# Fitting a minibinder to a bacterial acetyltransferase

A leucine stands out from a strand of our target, a bacterial acetyltransferase, and the helices of a 65-residue minibinder gather around it. Every structure here, like every gain, loss or tie, is a computational estimate rather than a measurement.

Target: MLQLVVPSEQYLPSYAAALRRGWSPNNERGAAAALEELAQIETDPAAFVASLDDMDGRGAPVKMPDGSMVPRLPGFRRWMWDGEVVGSIGFRWKRGTVELPPYCLGHIGYSVAPWMRRRGHATSALLSMLDEARRLGLPYVEITADVDNLPSQKVILAAGGALHERFDKPPQFGGKPCLRFRIALAS

Starting binder: SEEDKAAEKQNREDVKSIAFIIKVIREYRENGRLDDELEGLLLAEIARMIKRIILNIIGIIRRNQ

A model of the two together, with the target as the first chain:
Amino acid sequence: MLQLVVPSEQYLPSYAAALRRGWSPNNERGAAAALEELAQIETDPAAFVASLDDMDGRGAPVKMPDGSMVPRLPGFRRWMWDGEVVGSIGFRWKRGTVELPPYCLGHIGYSVAPWMRRRGHATSALLSMLDEARRLGLPYVEITADVDNLPSQKVILAAGGALHERFDKPPQFGGKPCLRFRIALAS
Amino acid sequence: SEEDKAAEKQNREDVKSIAFIIKVIREYRENGRLDDELEGLLLAEIARMIKRIILNIIGIIRRNQ
Repeated sequence: MLQLVVPSEQYLPSYAAALRRGWSPNNERGAAAALEELAQIETDPAAFVASLDDMDGRGAPVKMPDGSMVPRLPGFRRWMWDGEVVGSIGFRWKRGTVELPPYCLGHIGYSVAPWMRRRGHATSALLSMLDEARRLGLPYVEITADVDNLPSQKVILAAGGALHERFDKPPQFGGKPCLRFRIALAS
Repeated sequence: SEEDKAAEKQNREDVKSIAFIIKVIREYRENGRLDDELEGLLLAEIARMIKRIILNIIGIIRRNQ
């Protein structure tokens, strides 16, 4: 049974094992991000885990795929747990508004380990994260999926997403065409 | 009425959204990316919007008898 867990040293060996098997929690930077996280874990595991919950956005700037740096937004991560770490889901926003800066593609991003895909984990994690977003008081959340990422589009639609916009990613992401979905949270 | 204006605005937005979704369906079909599950999900969005459009029109007609 899938659970979202708060990152901690308890789960960290399983998280690192998933990274070593070739999974990356960062859809835009892929393997480079996974290797950076492994190095951070080896250097100071407690600091790594603590950095994943940054509700004030005070952490280090975020590296973009083109190598540029952007400000970190308030946010947090949860790990997908099913007896082992099978994925990650993150949330970021600007306090006081639903609007996001142009360099942020959406409020929610997730990645399921390749060997654990097609088992409903992404959908389950997304539904659980929507409950967190409701508690923050947002009227809706945005999620972006590449036009060629049909599994992600299906997950978002199944979770109640409405197709809102087609756009090309900003230059920092290489301009790839993608779809913006909105999931209404107010009732 | 303000209620009629809001309903009309929602309908105009829903018509735009339906046209957009149809364009996405067409592109995916042309590129071999459309499977039965994805098609069903996108058509369900269209169906919900069509239903809302119809209900809004009925509401406007009834309020203006």

That leucine is Leu163. Residues numbered above 65 belong to the target, and all others named here to the binder. Each candidate makes its swaps in the parent sequence, the best design so far.

## 1. Phe20→Tyr + Glu27→Asp

In the binder's first helix, Phe20 rests against target Leu163, Glu165 and Arg166, while Glu27 forms a salt bridge with Arg166. Is this candidate a predicted improvement over the parent sequence?

No, it is a step backward. No reliable pose emerges, and we cannot separate the two swaps.

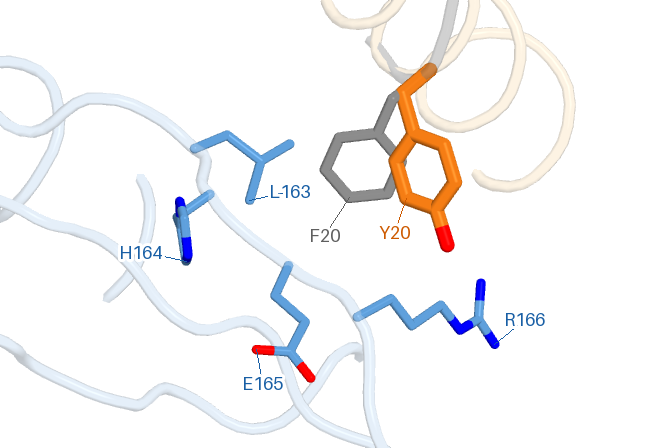
Phe20→Tyr overlaid on the parent pose near Leu163 to Arg166, with the old side chain gray, the new one orange and target residues blue. Here and below, any dashes link polar atoms that lie close in one sampled model; a bond that most other predictions lack is treated as absent in the text.

## 2. Phe20→Tyr

Now we only add a hydroxyl to the ring lying on Leu163, Glu165 and Arg166. Is this candidate expected to bind the target worse?

Yes, it is worse. Its placement is uncertain, but the hydroxyl may lack room or a hydrogen-bonding partner.

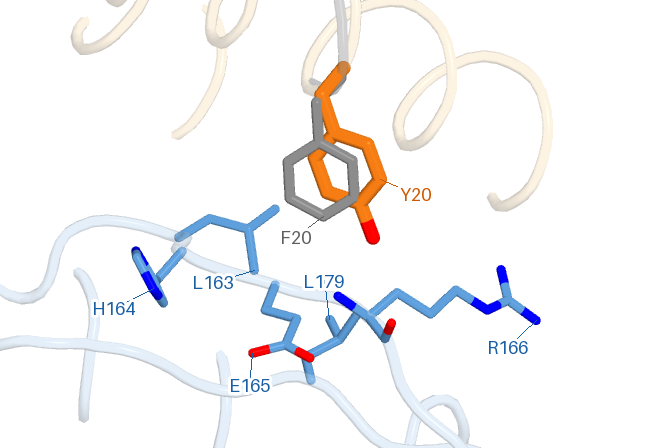
Phe20→Tyr overlaid on the parent pose near target Leu163, Arg166 and Leu179.

## 3. Met49→Leu

Met49, in the binder's second helix, has no lasting contact with the target. Is leucine worse for predicted binding?

No, it's better, and the swap is carried forward. Leu49 makes no lasting contact either, though Phe20 gains target His164 and Leu38 loses Leu150. The contacts offer no clear explanation; perhaps the less flexible leucine steadies the helix.

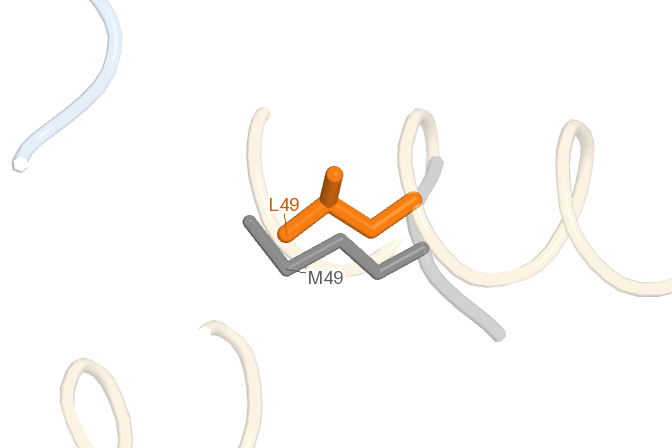
Met49→Leu, with no target residue near enough to draw.

## 4. Tyr28→Ala + Leu38→Lys

Binder Tyr28 lies against Leu150 and Gln153, hydrogen-bonding to Gln153 and the Val147 backbone. Leu38 leans on Lys154. Would you say these swaps push predicted affinity up or down?

Down, a long way, with no dependable pose. Alanine removes the ring and its hydroxyl, while lysine puts a positive charge near target Lys154. Either could be costly.

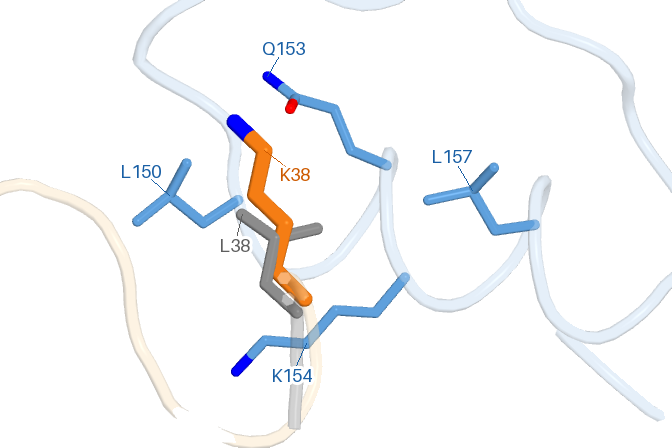
Leu38→Lys overlaid on the parent pose near target Leu150, Gln153, Lys154 and Leu157.

## 5. Phe20→Tyr

With Leu49 in place, binder Phe20 spans the target strand from Leu163 to Arg166. Can you tell me whether tyrosine improves modelled affinity in this setting?

No, it drops sharply, and the pose is again unresolved. The repeat suggests that the hydroxyl itself suits this spot poorly.

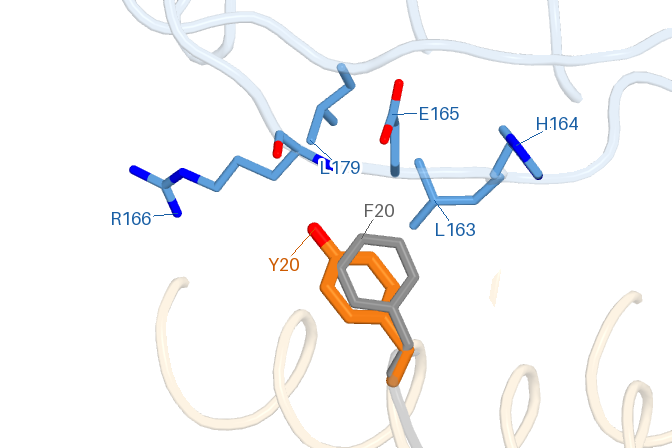
Phe20→Tyr overlaid on the parent pose beside target Leu163 to Arg166 and Leu179.

## 6. Phe20→Thr

Suppose that same strand-spanning ring gives way to small, polar threonine. Is this a predicted improvement?

No, it's on par, so the parent sequence stays. Thr20 touches only Leu163, while binder Arg33 picks up Asp148. Much of the ring's reach appears dispensable.

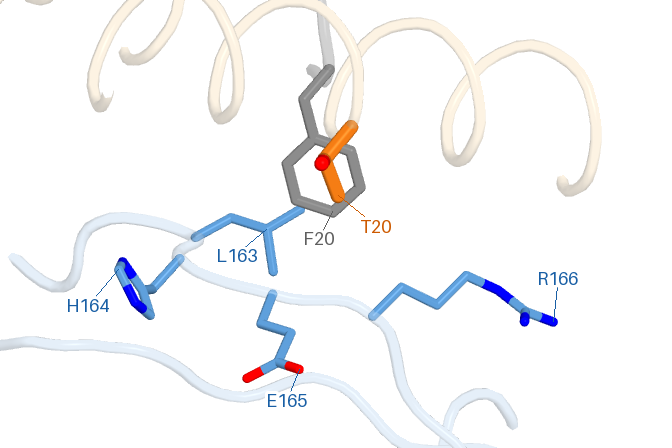
Phe20→Thr beside target Leu163 to Arg166.

## 7. Leu42→Val

Leu42, in the second helix, meets target Leu157. Is valine expected to bind the target worse?

Yes, far worse, and no trustworthy pose results. Valine is shorter and branches close to the backbone, so it may fall short of Leu157 or weaken the helix.

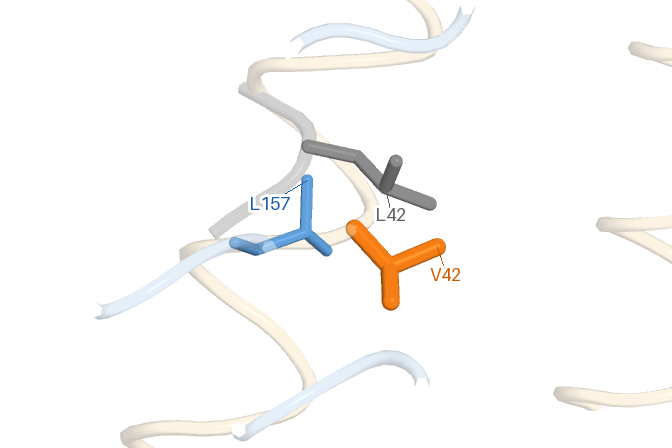
Leu42→Val beside target Leu157.

## 8. Asn31→Ala + Glu45→Ser

Binder Asn31 has no regular target partner, and Glu45 sits against Ala162. Is this candidate worse in predicted binding?

No, it's far better, and both swaps are kept. Ala31 still has no partner, but Ser45 hydrogen-bonds to the Gly161 backbone. Binder Ser17, Arg33 and Arg48 gain bonds to the backbones of Leu163, Val147 and Leu157 respectively, while Tyr28 loses its bond to Val147. A small serine may let the binder settle closer, and alanine favors helices, but neither swap is tested alone.

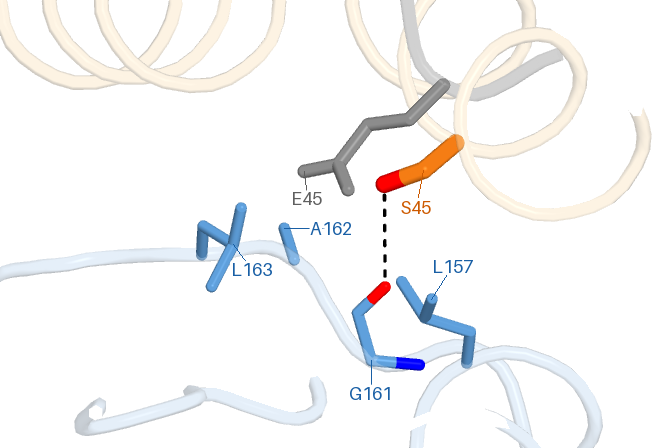
Glu45→Ser among target Leu157, Gly161, Ala162 and Leu163.

## 9. Leu38→Gly

Binder Leu38 lies along target Lys154. In your view, does glycine push computed affinity up or down?

Steeply down, with no convincing pose. Glycine has no side chain to cover the lysine's hydrocarbon stem, and its flexibility probably loosens the helix.

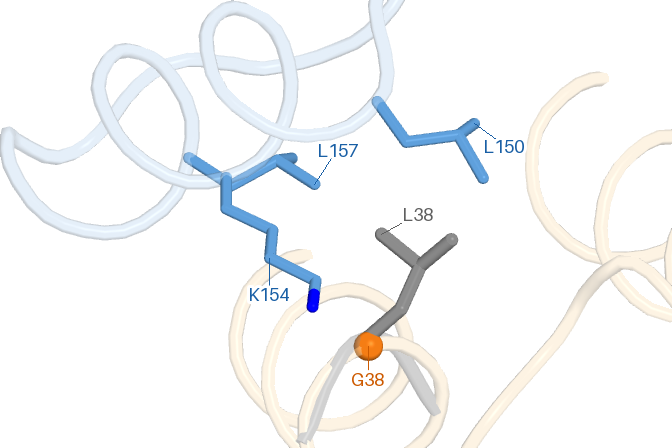
Leu38→Gly overlaid on the parent pose near target Leu150, Lys154 and Leu157.

## 10. Ser17→Asp

Ser17, in the first helix, hydrogen-bonds to the Leu163 backbone. Could you tell me whether aspartate improves predicted affinity?

No, it holds steady, and serine stays. Asp17 touches and hydrogen-bonds to His164 instead, and Arg48 gains a bond to the Gly160 backbone. It looks like an even trade.

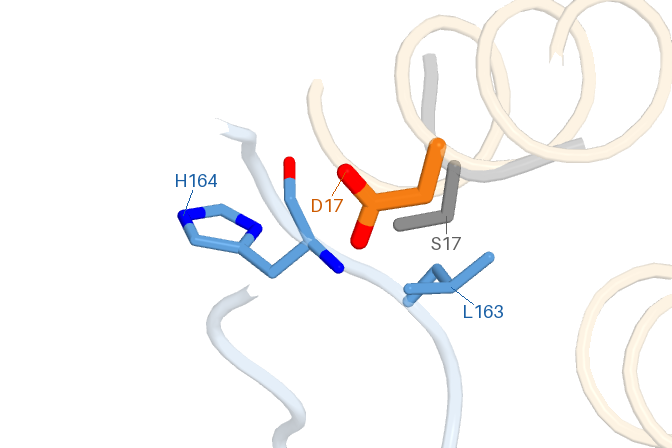
Ser17→Asp beside target Leu163 and His164.

## 11. Phe20→Ile + Arg33→Trp

Phe20 covers Leu163 to Arg166. Arg33, in the binder's loop, touches Leu150 and bonds to the Val147 backbone. Is this pair a predicted improvement?

No, it's a large step backward. Ile20 reaches only Leu163. Trp33 rests on Asp148 and Leu150 without the backbone bond, while Tyr28 now touches and bonds to Val147. Since threonine is tolerated with equally little reach, suspicion falls on tryptophan, though isoleucine is not cleared.

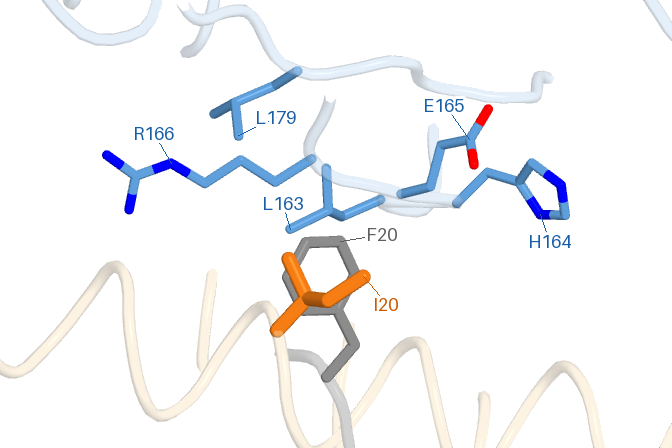
Phe20→Ile beside target Leu163 to Arg166 and Leu179.

## 12. Phe20→Trp + Arg48→Tyr

Phe20 lies across the target strand, while Arg48, in the second helix, touches Gly160 and bonds to the backbones of Leu157 and Gly161. Is this candidate expected to bind the target worse?

Yes, much worse, and it cannot be placed reliably. Tryptophan may be too bulky, and tyrosine is unlikely to replace arginine's several hydrogen-bond donors. Their shares of the loss are unknown.

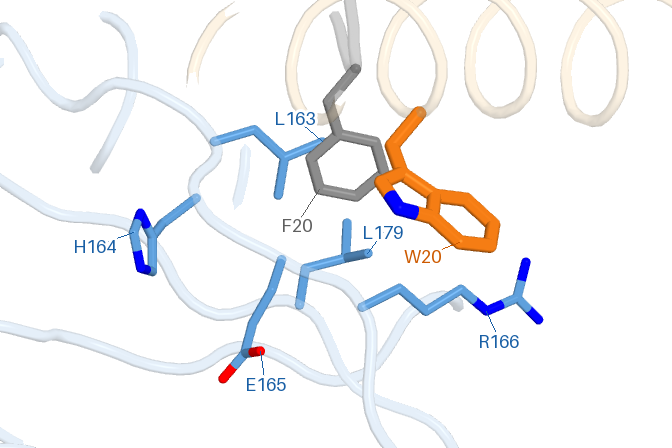
Phe20→Trp overlaid on the parent pose near target Leu163 to Arg166 and Leu179.

## 13. Ile21→Thr

Ile21, in the first helix, presses on target Leu163. Is threonine worse for modelled binding?

No, it's better, and it joins the parent sequence. Thr21 still meets Leu163, and Ser45 loses its bond to Gly161, so the contacts do not explain the gain. A smaller, more polar side chain may simply sit more comfortably here.

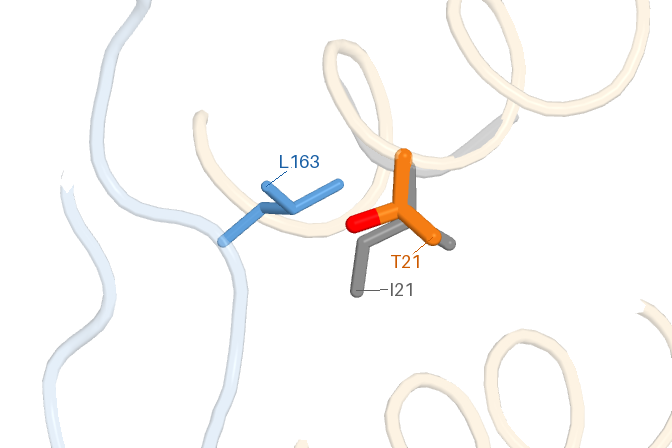
Ile21→Thr beside target Leu163.

## 14. Ser17→Glu

Return to binder Ser17 and its bond to the Leu163 backbone. Do you think glutamate pushes predicted affinity up or down?

Neither direction, it seems, so serine remains. Glu17 lies against Leu163 and His164 and hydrogen-bonds to the histidine. As with aspartate, one polar contact apparently substitutes for another.

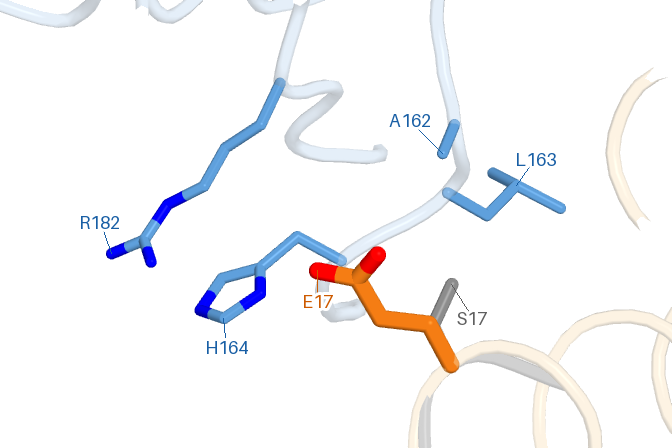
Ser17→Glu near target Ala162, Leu163, His164 and Arg182.

## 15. Glu27→Asp

Binder Glu27 pairs with target Arg166. Can you say whether the shorter acid improves computed affinity?

No, it is about level, and glutamate stays. Asp27 has no lasting target contact, so the salt bridge probably contributes little. That fits tyrosine being the liability in the first candidate.

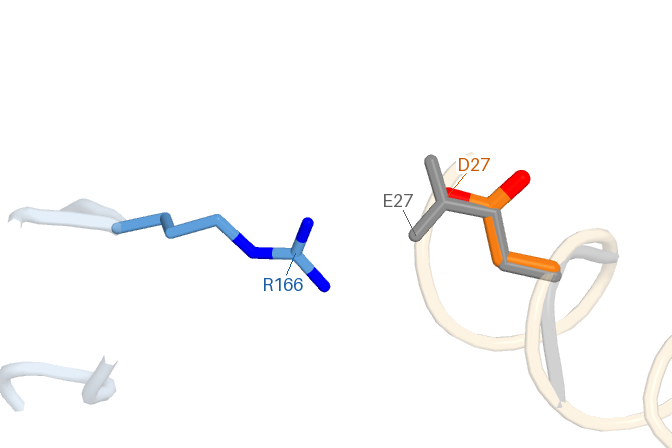
Glu27→Asp near target Arg166.

## 16. Leu41→Phe + Arg48→Leu

Binder Leu41 nestles against Lys154, Leu157 and Ala158, while Arg48 bonds to the backbones of Leu157, Gly160 and Gly161. Is this candidate a predicted improvement?

No, it's a step backward. Phe41 keeps the same neighbors, but Leu48 loses hold of the target. The missing hydrogen bonds are a plausible cause, although the larger ring may contribute.

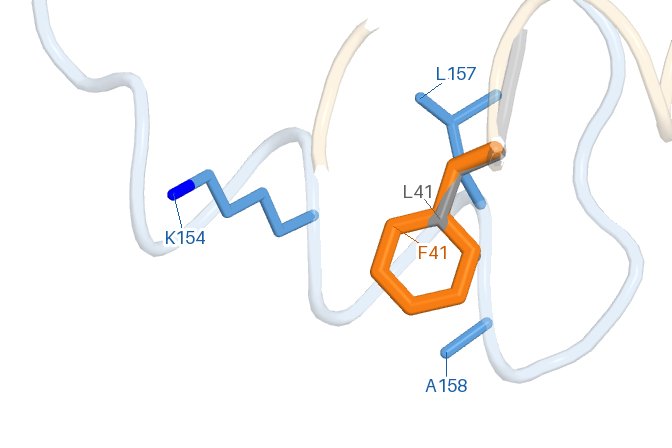
Leu41→Phe beside target Lys154, Leu157 and Ala158.

## 17. Phe20→Leu + Tyr28→Gln

Binder Phe20 now reaches Leu179 as well as Leu163 to Arg166. Tyr28 touches Leu150 and Gln153, hydrogen-bonding to the latter. Is this pair expected to bind the target worse?

No, it is roughly equivalent, and the parent sequence stands. Leu20 covers Leu163 to Glu165, and Gln28 bonds to Gln153 and the Val147 backbone. Elsewhere, Val24 gains Leu179, Arg33 gains Asp148 and Ser45 regains Gly161, while Glu13 loses its salt bridge to Arg182. The new contacts may offset the missing rings.

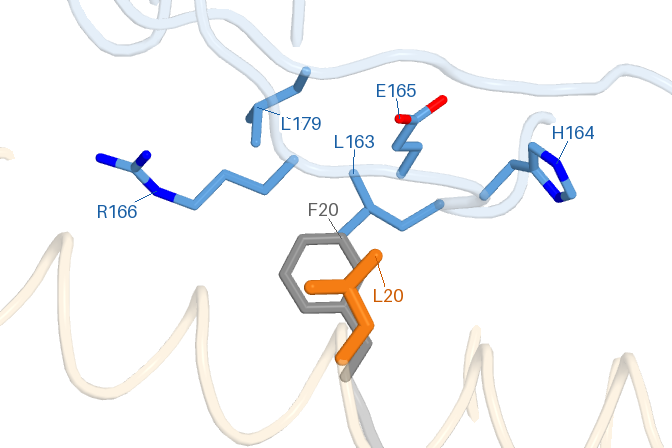
Phe20→Leu beside target Leu163 to Arg166 and Leu179.

## 18. Phe20→Leu

Now we replace only the ring covering Leu163 to Arg166 and Leu179. Is leucine alone worse for predicted binding?

No, they're comparable, and phenylalanine stays. Leu20 touches Leu163, Glu165 and Arg166, while Tyr28 regains its Val147 bond and Ser45 meets Ala162. A medium-sized nonpolar side chain seems sufficient.

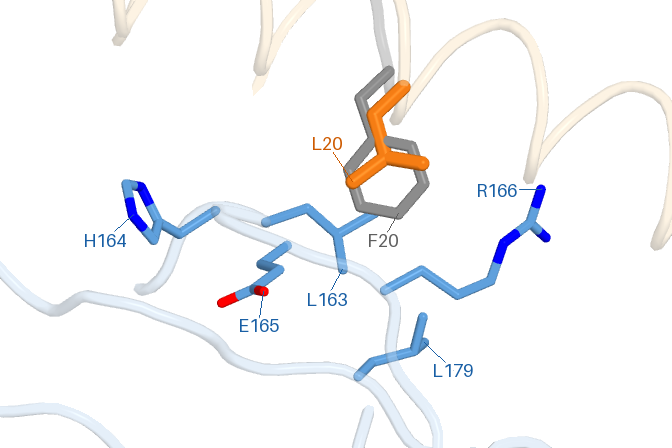
Phe20→Leu near target Leu163, Glu165, Arg166 and Leu179.

## What does this target want?

The best design is candidate 13, which carries Ile21→Thr + Asn31→Ala + Glu45→Ser + Met49→Leu. It is predicted to bind far better than the start, through a confidently modelled interface in which Leu49 now touches target Ala162.

Final binder: SEEDKAAEKQNREDVKSIAFTIKVIREYREAGRLDDELEGLLLASIARLIKRIILNIIGIIRRNQ

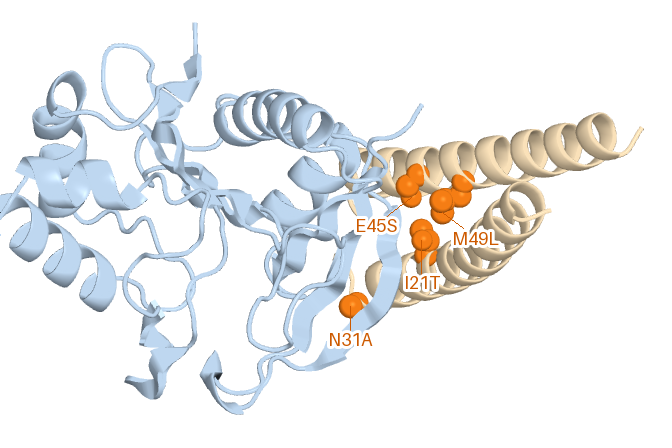
The final complex, with the target pale blue, the binder pale orange and side chains that differ from the start as orange spheres.

The predictions favor a snug cover over two target leucines. Binder positions 20, 21 and 24 surround Leu163, with phenylalanine, leucine or threonine acceptable at 20, threonine preferred to isoleucine at 21, and valine at 24. Leucines at 38, 41 and 42 cover the target helix bearing Lys154 and Leu157.

Around this core, the favored design offers hydrogen bonds to exposed target backbone from Ser17, Arg33 and Arg48, although acids serve about as well at 17. Position 28 appears to suit a hydrogen-bonding partner for Gln153, whether tyrosine or glutamine. Leu49 and the combination of Ala31 with Ser45 are preferred, while the salt bridge from position 27 looks optional.

The predictions argue against tyrosine at 20, glycine at 38 and valine at 42. Less certainly, because the evidence comes from paired swaps, they also disfavor tryptophan at 20, alanine at 28, lysine at 38, and trading Arg33 or Arg48 for an aromatic or nonpolar side chain.